An antibody Fv against a cis-CaaD-like tautomerase domain protein from Agaricales

The target, a tautomerase cis-CaaD-like domain-containing protein: MPFHRWYCSPNLYTKEEKQAIATAITGIYSFLPPFYVIVNFIEVDKDSCFVGGESSDNFLRVDVQHLANTMQTVEEKREFMKAYEKVLEPFTKGKGINWEVGVSLEDVSRTVYIHAIDF

The starting Fv: VH: EVQLVQSGAEVKKPGSSVKVSCKASGYTFTEGLLHWVRQAPGQGLEWIGEISPEFDYTNYNQKFKDRATLTVDKSTSTAYMELSSLRSEDTAVYYCARKWFSYSSGQYRDIWGQGTLVTVSS VL: DIQMTQSPSSVSASVGDRVTITCKASQGISYLLAWYQQKPGKSPKLLIYAAYGPQSGVPSRFSDSGSGTDFTLTISSLQPEDFATYFCQQNFSSQYTFGGGTKVEIK

Modelled complex:
Amino acid sequence: MPFHRWYCSPNLYTKEEKQAIATAITGIYSFLPPFYVIVNFIEVDKDSCFVGGESSDNFLRVDVQHLANTMQTVEEKREFMKAYEKVLEPFTKGKGINWEVGVSLEDVSRTVYIHAIDF
Amino acid sequence: EVQLVQSGAEVKKPGSSVKVSCKASGYTFTEGLLHWVRQAPGQGLEWIGEISPEFDYTNYNQKFKDRATLTVDKSTSTAYMELSSLRSEDTAVYYCARKWFSYSSGQYRDIWGQGTLVTVSS
Amino acid sequence: DIQMTQSPSSVSASVGDRVTITCKASQGISYLLAWYQQKPGKSPKLLIYAAYGPQSGVPSRFSDSGSGTDFTLTISSLQPEDFATYFCQQNFSSQYTFGGGTKVEIK
């Protein structure tokens, strides 16, 4: 259910770094079964990425989608995100990459969990 | 008040099985994961496995995967740990523990059962 | 499996002493490490999860530091109620392993 999209420049991360990031993110959610935690890396070429109207090849944006299965305040969400930033610091700020992460809530009434399509 | 109350001490012979119960109260039993951990006398902690009551998800310590079985009964809010083919080195206190994330505190939280002594002797 | 090496195995200390306990992981685990306290005859209790900070109600004399492979639990001024065994546990791998424990005893 936590769905993580890492929009990044090509070659920002090696395969080994991507694996380490995915493992660390899964550990942040160790209160959930691991199959709930999905991480996709989406590489965007310089010719397809624009920041402030200019082409960019140094880009990281992280979107996290949660199902709205619990109602909590903005303050509670911020406290969770502090741990997220802390755990991922070695792969982001610790590498000199300025990044942003946003969390969106998906409407539970408009989603379906389909376990039978086990991939 | 959140509580995990475990079954009483057991004395077992080698080769037999034991089934320890863990009755939960004071929270929504289907939310979060339940863990089982053991501690031999005078020794450290050893993680056995985890179970999600809602989804029948289980994950076992590889050491125990062929002998341990974790189950739940949602209707009684009770978790069970069964260990088969008992040996003397399985003598330990067995704990159940609930781990969850508290959005109000921004913290992982835990609560442990009182422990169940299982003694394996001939 | 990720091995968690905890040291020392025991320490004798007096009330008011600074006590330092270390835990070393066989590979990097980021901040995905928990510290537990266990008093004799009692269940373990979570003190600090490094990624999230200390549990509510944990006295400020308990602090943690470290990331990656090297972690430290510090008790800045030992109190009588702090005589216990302390364990680390990694939560990075789904094979959750504990350190061997550190027994803190009165001198």

The site comprised the target's S30–P33 loop, the helical stretches flanking it, a helical face bearing F80, A83, K86 and V87, and loop residue T70. The heavy chain covered F31 through Y36 and reached T70 and F80, while the light chain lay along T23–I28 and F80–V87. Numbering is sequential along each chain; binder residues are marked heavy or light, and the rest are the target's. Structures and verdicts alike were computed, with no assay behind them. Each variant was built on, and compared with, the best design so far, the incumbent.

1. Heavy Y103->T/S104->D changed a CDR-H3 tyrosine resting on T70 and a serine grazing E76. The calculation had no preference, and the incumbent stayed. The threonine only brushed M71, the aspartate found no lasting partner, and light L32 picked up I28. The ring's contact with T70 appeared dispensable.

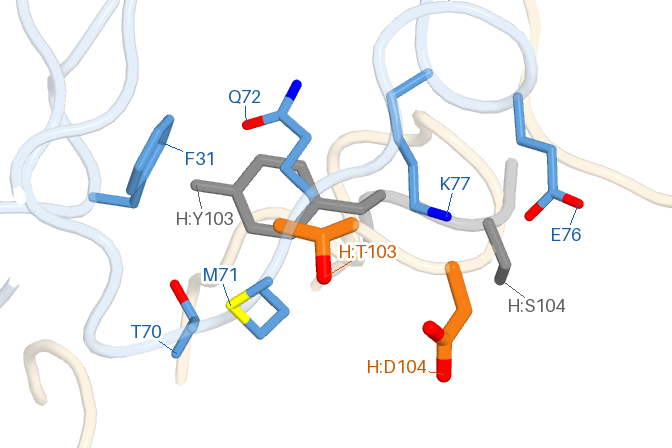
Heavy Y103->T/S104->D, with old side chains in gray, new ones in orange, and target residues including T70, M71 and E76 in blue. These views use one predicted model apiece and draw its polar contacts as dashes; the discussion ignores those that don't recur across predictions.

2. Heavy F101->I/Y108->F came with light A51->V/Y52->F. Heavy F101 had touched F31 and F80, and heavy Y108 had met F31 and hydrogen-bonded to S30. Light A51 had skimmed A83, K86 and V87, while light Y52 lay against F80 and A83 and bonded to the I28 backbone. The set was neither favored nor disfavored. Both hydroxyl bonds vanished, as did light S30's bond to V87, but the new side chains kept the old packing and the valine settled on A83. Nonpolar coverage probably mattered more than those bonds.

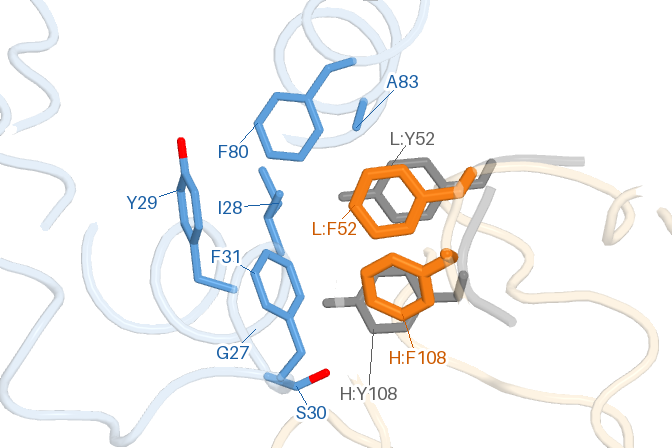
Light Y52->F and heavy Y108->F beside target I28, S30, F31, F80 and A83.

3. Heavy F101->S and light A50->E replaced the ring bridging F31 and F80 and a CDR-L2 alanine whose backbone bonded to K86. The result was a tie. The serine retained only F31, light Y49 gained a bond to the G27 backbone, and some light-chain packing fell away. The K86 bond survived, as a main-chain interaction can when the side chain changes.

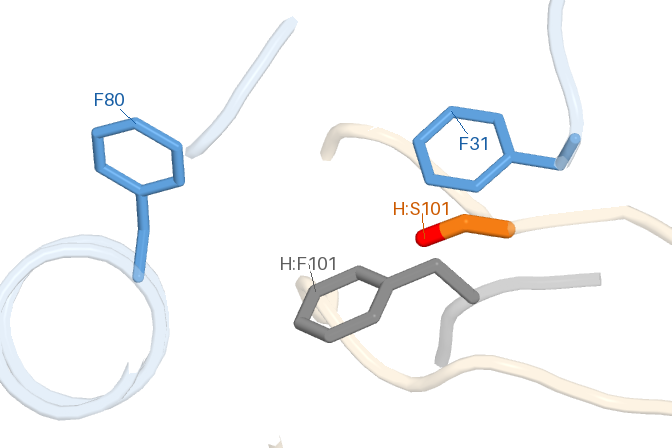
Heavy F101->S with target F31 and F80.

4. Light Y31->H/F92->N exchanged a CDR-L1 aromatic on K86 and V87 and a CDR-L3 aromatic on T23 and A24. The calculation rated the variant about level with the incumbent. Histidine held K86 alone, and asparagine merely grazed T23 and A24, suggesting that neither original ring was essential.

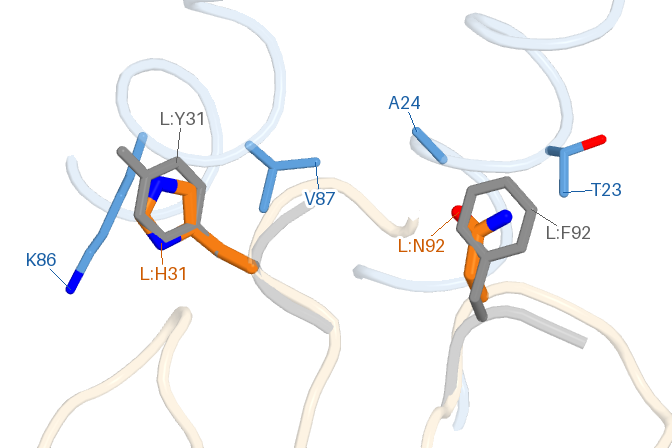
Light Y31->H/F92->N against target T23, A24, K86 and V87.

5. Heavy Y103->F and light S30->R removed the hydroxyl from the ring on T70 and replaced a serine bonded to the V87 backbone. The pair was disfavored by the calculation. No reliable complex emerged, so contacts could not explain why. A long cation may fit poorly where a small serine approached the target's main chain, but neither swap was tested alone.

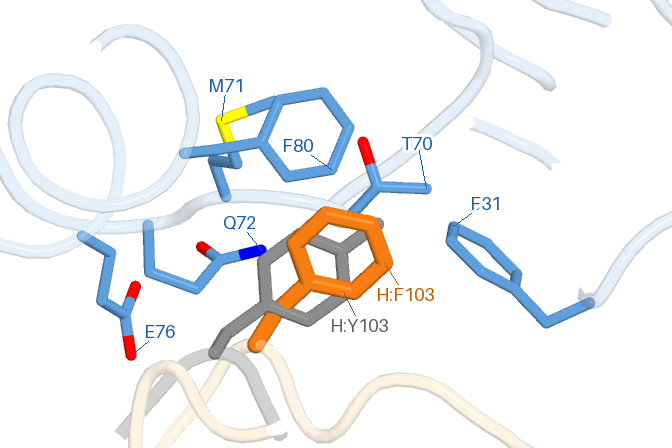
Heavy Y103->F near target T70, M71, Q72 and E76.

6. Heavy F55->M/F101->V/Y103->A and light Y52->F altered the heavy-chain rings on Y36, on F31 and F80, and on T70, respectively, plus the tyrosine bonded to I28. The verdict was essentially unchanged. Methionine spanned F35 and Y36, valine kept F31 and F80, and alanine made only glancing contacts around T70. The phenylalanine stayed on F80 and A83 without the bond. Smaller nonpolar groups seemed adequate at these heavy positions.

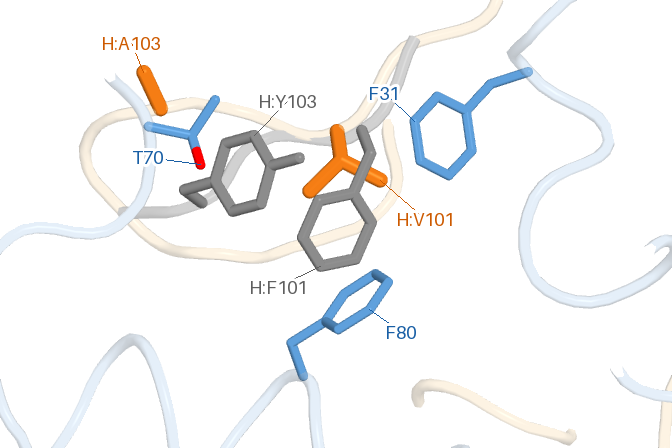
Heavy Y103->A/F101->V near target F31, T70 and F80, with the old binder superposed on the new pose.

7. Heavy L33->P and light A51->E changed the CDR-H1 leucine lying on F31, L32 and P33 and the alanine skimming A83, K86 and V87. The calculation strongly disfavored this variant and gave no trustworthy pose. Proline might have distorted the backbone facing the target loop, or glutamate might have forced a charge into a tight space.

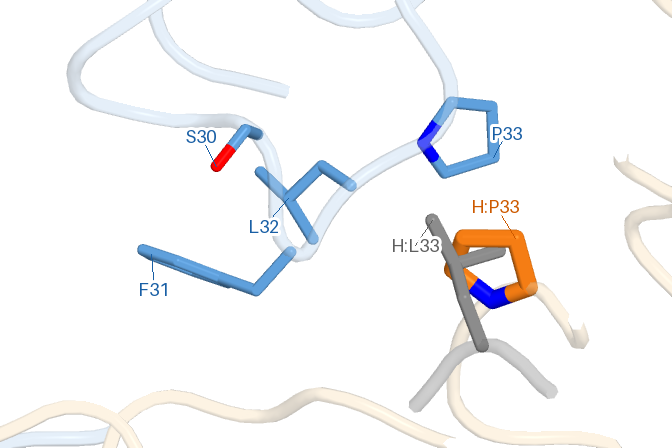
Heavy L33->P beside target S30, F31, L32 and P33.

8. Heavy Y108->F and light Y31->K replaced the tyrosine that bonded to S30 and touched F31, and the one on K86 and V87. Neither design was clearly preferred. Phenylalanine lay against S30 and F31, lysine kept K86, and light A50 lost its backbone bond. The heavy Y108 hydroxyl again looked expendable.

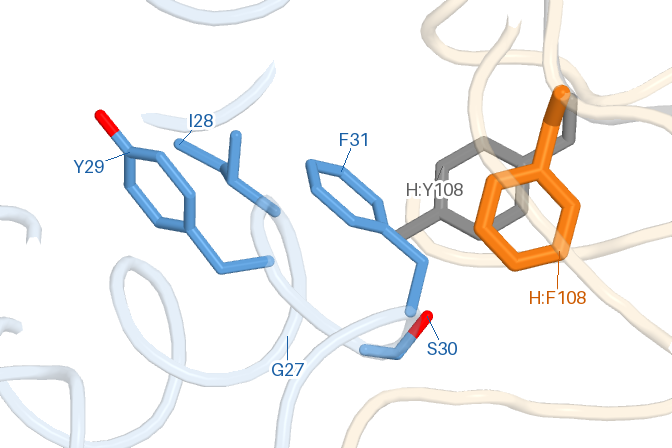
Heavy Y108->F with target G27 through F31.

9. Light S30->R/Y96->K put positive charges in place of the serine bonded to V87 and a CDR-L3 tyrosine grazing target S30. This was disfavored, and the binder could not be placed with confidence. Arginine at light 30 had now appeared in two disfavored variants, which made it the likelier culprit, although the lysine could have contributed.

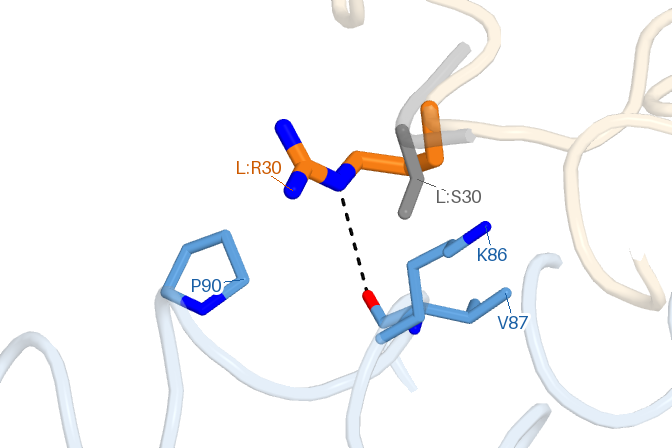
Light S30->R near target K86, V87 and P90.

10. Heavy Y57->L and light Y52->P removed a CDR-H2 ring covering P33, P34 and F35 and the CDR-L2 ring engaging I28, F80 and A83. The variant was heavily disfavored by the calculation. With no dependable pose, the cause remained open: leucine lacks tyrosine's broad face, and proline could have both bent CDR-L2 and uncovered A83.

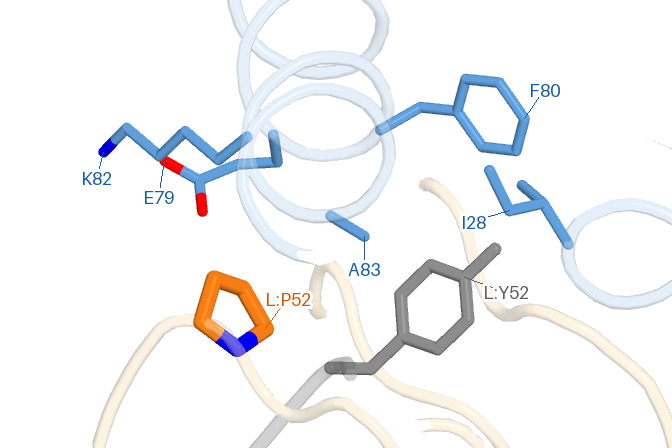
Light Y52->P near target I28, F80 and A83, with the variant superposed on the earlier design's pose.

11. Heavy Y103->N and light Y96->W changed the tyrosines resting on T70 and brushing target S30. The calculation was indifferent, leaving the starting design as incumbent. Asparagine kept T70, whereas tryptophan made no persistent contact. Heavy F101 reached M71 and the heavy S104 backbone bonded to E76, but light Y52 left F80, so small gains and losses may have cancelled.

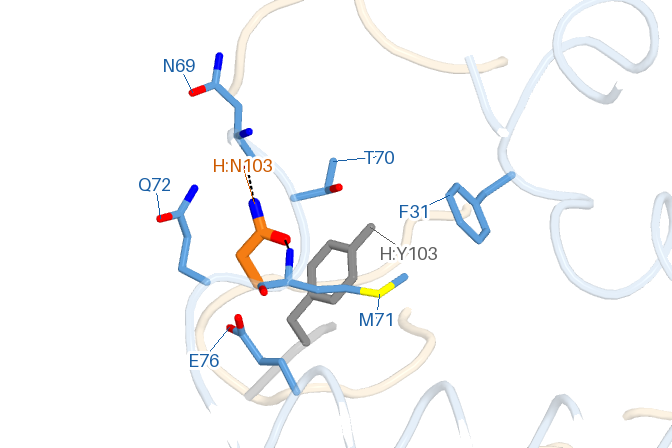
Heavy Y103->N among target N69, T70, M71 and E76.

12. Heavy L33->M/Y103->W replaced the leucine on F31, L32 and P33 and the tyrosine on T70. The calculation favored the pair, and it became the incumbent. Methionine preserved the loop contacts, tryptophan reached H66, Q72 and F80, and light L32 added I28. The larger indole plausibly filled space that tyrosine could not, though methionine's share was not separated out.

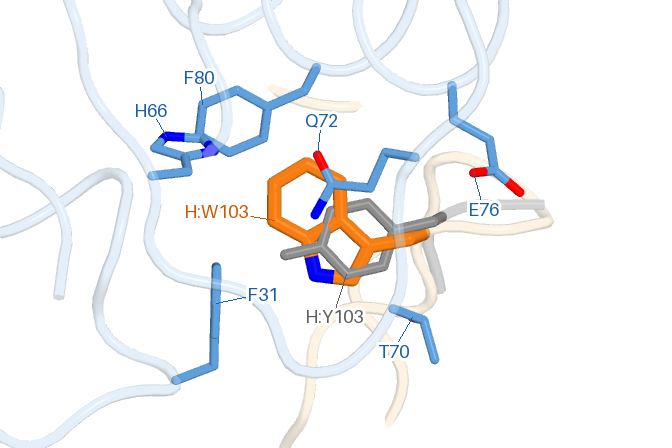
Heavy Y103->W with target H66, T70, Q72 and F80.

13. Light Y31->S/Y52->F/N91->Y/F92->Y involved all three light CDRs. In order, the old residues had touched K86 and V87; engaged I28, F80 and A83; grazed G27 and target S30; and covered T23 and A24. The combination was favored, and all four swaps were carried forward. Serine kept K86 and phenylalanine kept A83. Light Y91 settled on G27, where the absence of a side chain leaves room for a ring, and light Y92 added a bond to the A20 backbone while retaining its packing. Heavy W103 traded Q72 for F31 and T70. Fuller coverage of the A20–G27 stretch was a plausible reason, but no single swap could be credited.

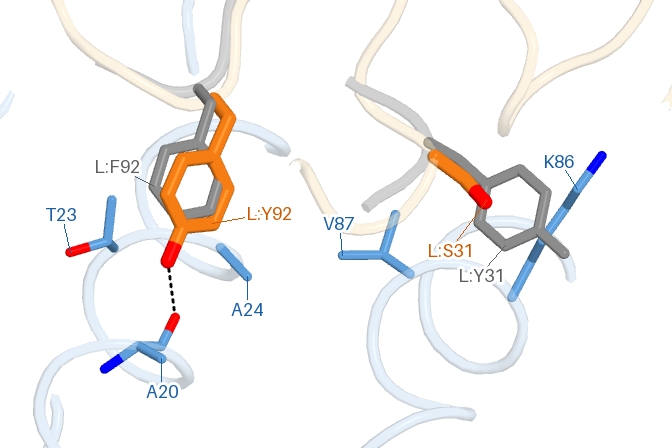
Light F92->Y/Y31->S beside target A20, T23, A24, K86 and V87.

14. Heavy F101->A/S104->K changed the ring on F31 and F80 and the serine skimming E76. Favored by the calculation, this variant took over as incumbent. Alanine still touched F31, and lysine hydrogen-bonded to the T70 backbone. Heavy M33 and heavy F55 picked up P33 and F35, respectively, while heavy W103 left H66 and heavy Y108 lost its bonds to the target backbone. Lysine's reach may have helped, and the nearby tryptophan may have made the phenylalanine redundant.

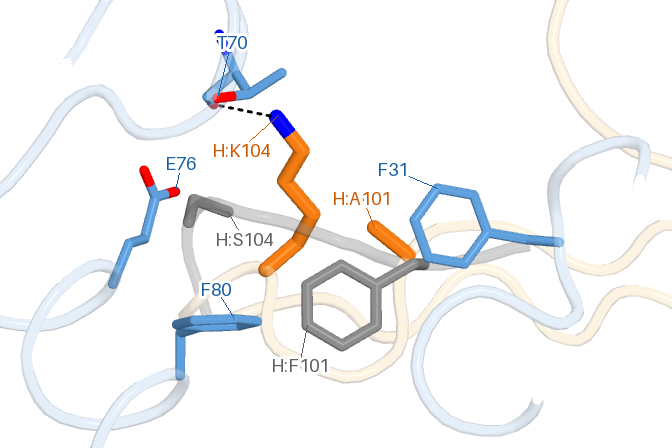
Heavy S104->K/F101->A with target F31, T70, E76 and F80.

15. Heavy M33->W/W103->V came with light Y91->S/Y96->H. The methionine had covered F31 through P33, and the tryptophan Y29, F31, M71 and F80; light Y91 had rested on G27, and light Y96 had brushed target S30. The calculation disfavored the set by a wide margin. Heavy W33 kept the loop contacts and bonded to the F31 backbone, but valine only grazed E76, and neither new light residue held the target. Lost aromatic packing probably outweighed the added hydrogen bonding, even though small residues at heavy 103 had been tolerated in the starting background.

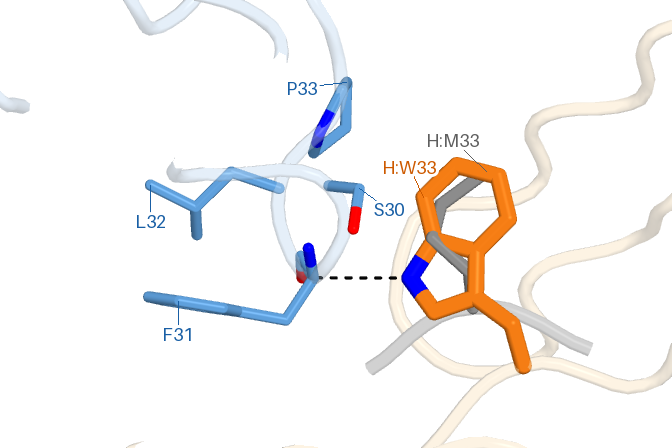
Heavy M33->W against target S30, F31, L32 and P33.

The best design overall was variant 14: VH: EVQLVQSGAEVKKPGSSVKVSCKASGYTFTEGMLHWVRQAPGQGLEWIGEISPEFDYTNYNQKFKDRATLTVDKSTSTAYMELSSLRSEDTAVYYCARKWASWKSGQYRDIWGQGTLVTVSS VL: DIQMTQSPSSVSASVGDRVTITCKASQGISSLLAWYQQKPGKSPKLLIYAAFGPQSGVPSRFSDSGSGTDFTLTISSLQPEDFATYFCQQYYSSQYTFGGGTKVEIK

It carried heavy L33->M/F101->A/Y103->W/S104->K and light Y31->S/Y52->F/N91->Y/F92->Y. The calculation greatly favored it over the start, although its predicted interface was only moderately confident.

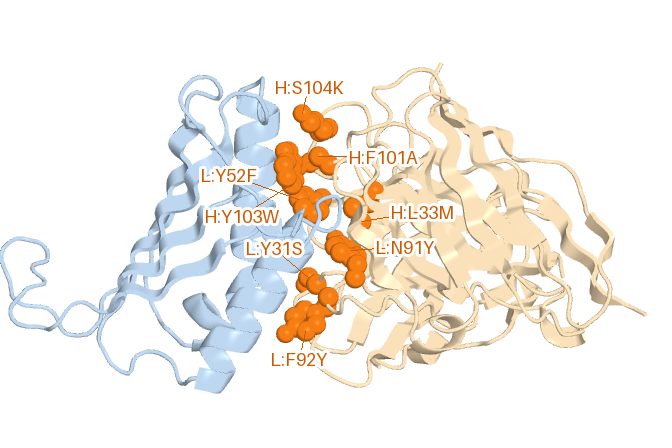
The final complex, with the target pale blue, the binder pale orange, and side chains that differ from the start as orange spheres.

The predictions favored broad nonpolar coverage of this target. On the heavy chain, that meant a flexible hydrophobic residue at 33 over F31–P33, the retained rings at 55 and 57 over P33–Y36 (methionine also served at 55), and tryptophan at 103 among Y29, F31, M71 and F80. Alongside these came a small residue at 101 and a long hydrogen-bond donor at 104 reaching T70. On the light chain, the favored design kept serine at 30, leucine at 32 between the helical faces and a ring at 52 on A83, with tyrosines at 91 and 92 over T23–G27. The hydroxyls of heavy Y108 and light Y52, and the ring at light 31, appeared optional. Since swaps always came in groups, the cautions are inferences: the predictions argued against arginine at light 30, against the combinations placing proline at heavy 33 or light 52, and against stripping the rings from heavy 103 and light 91 together.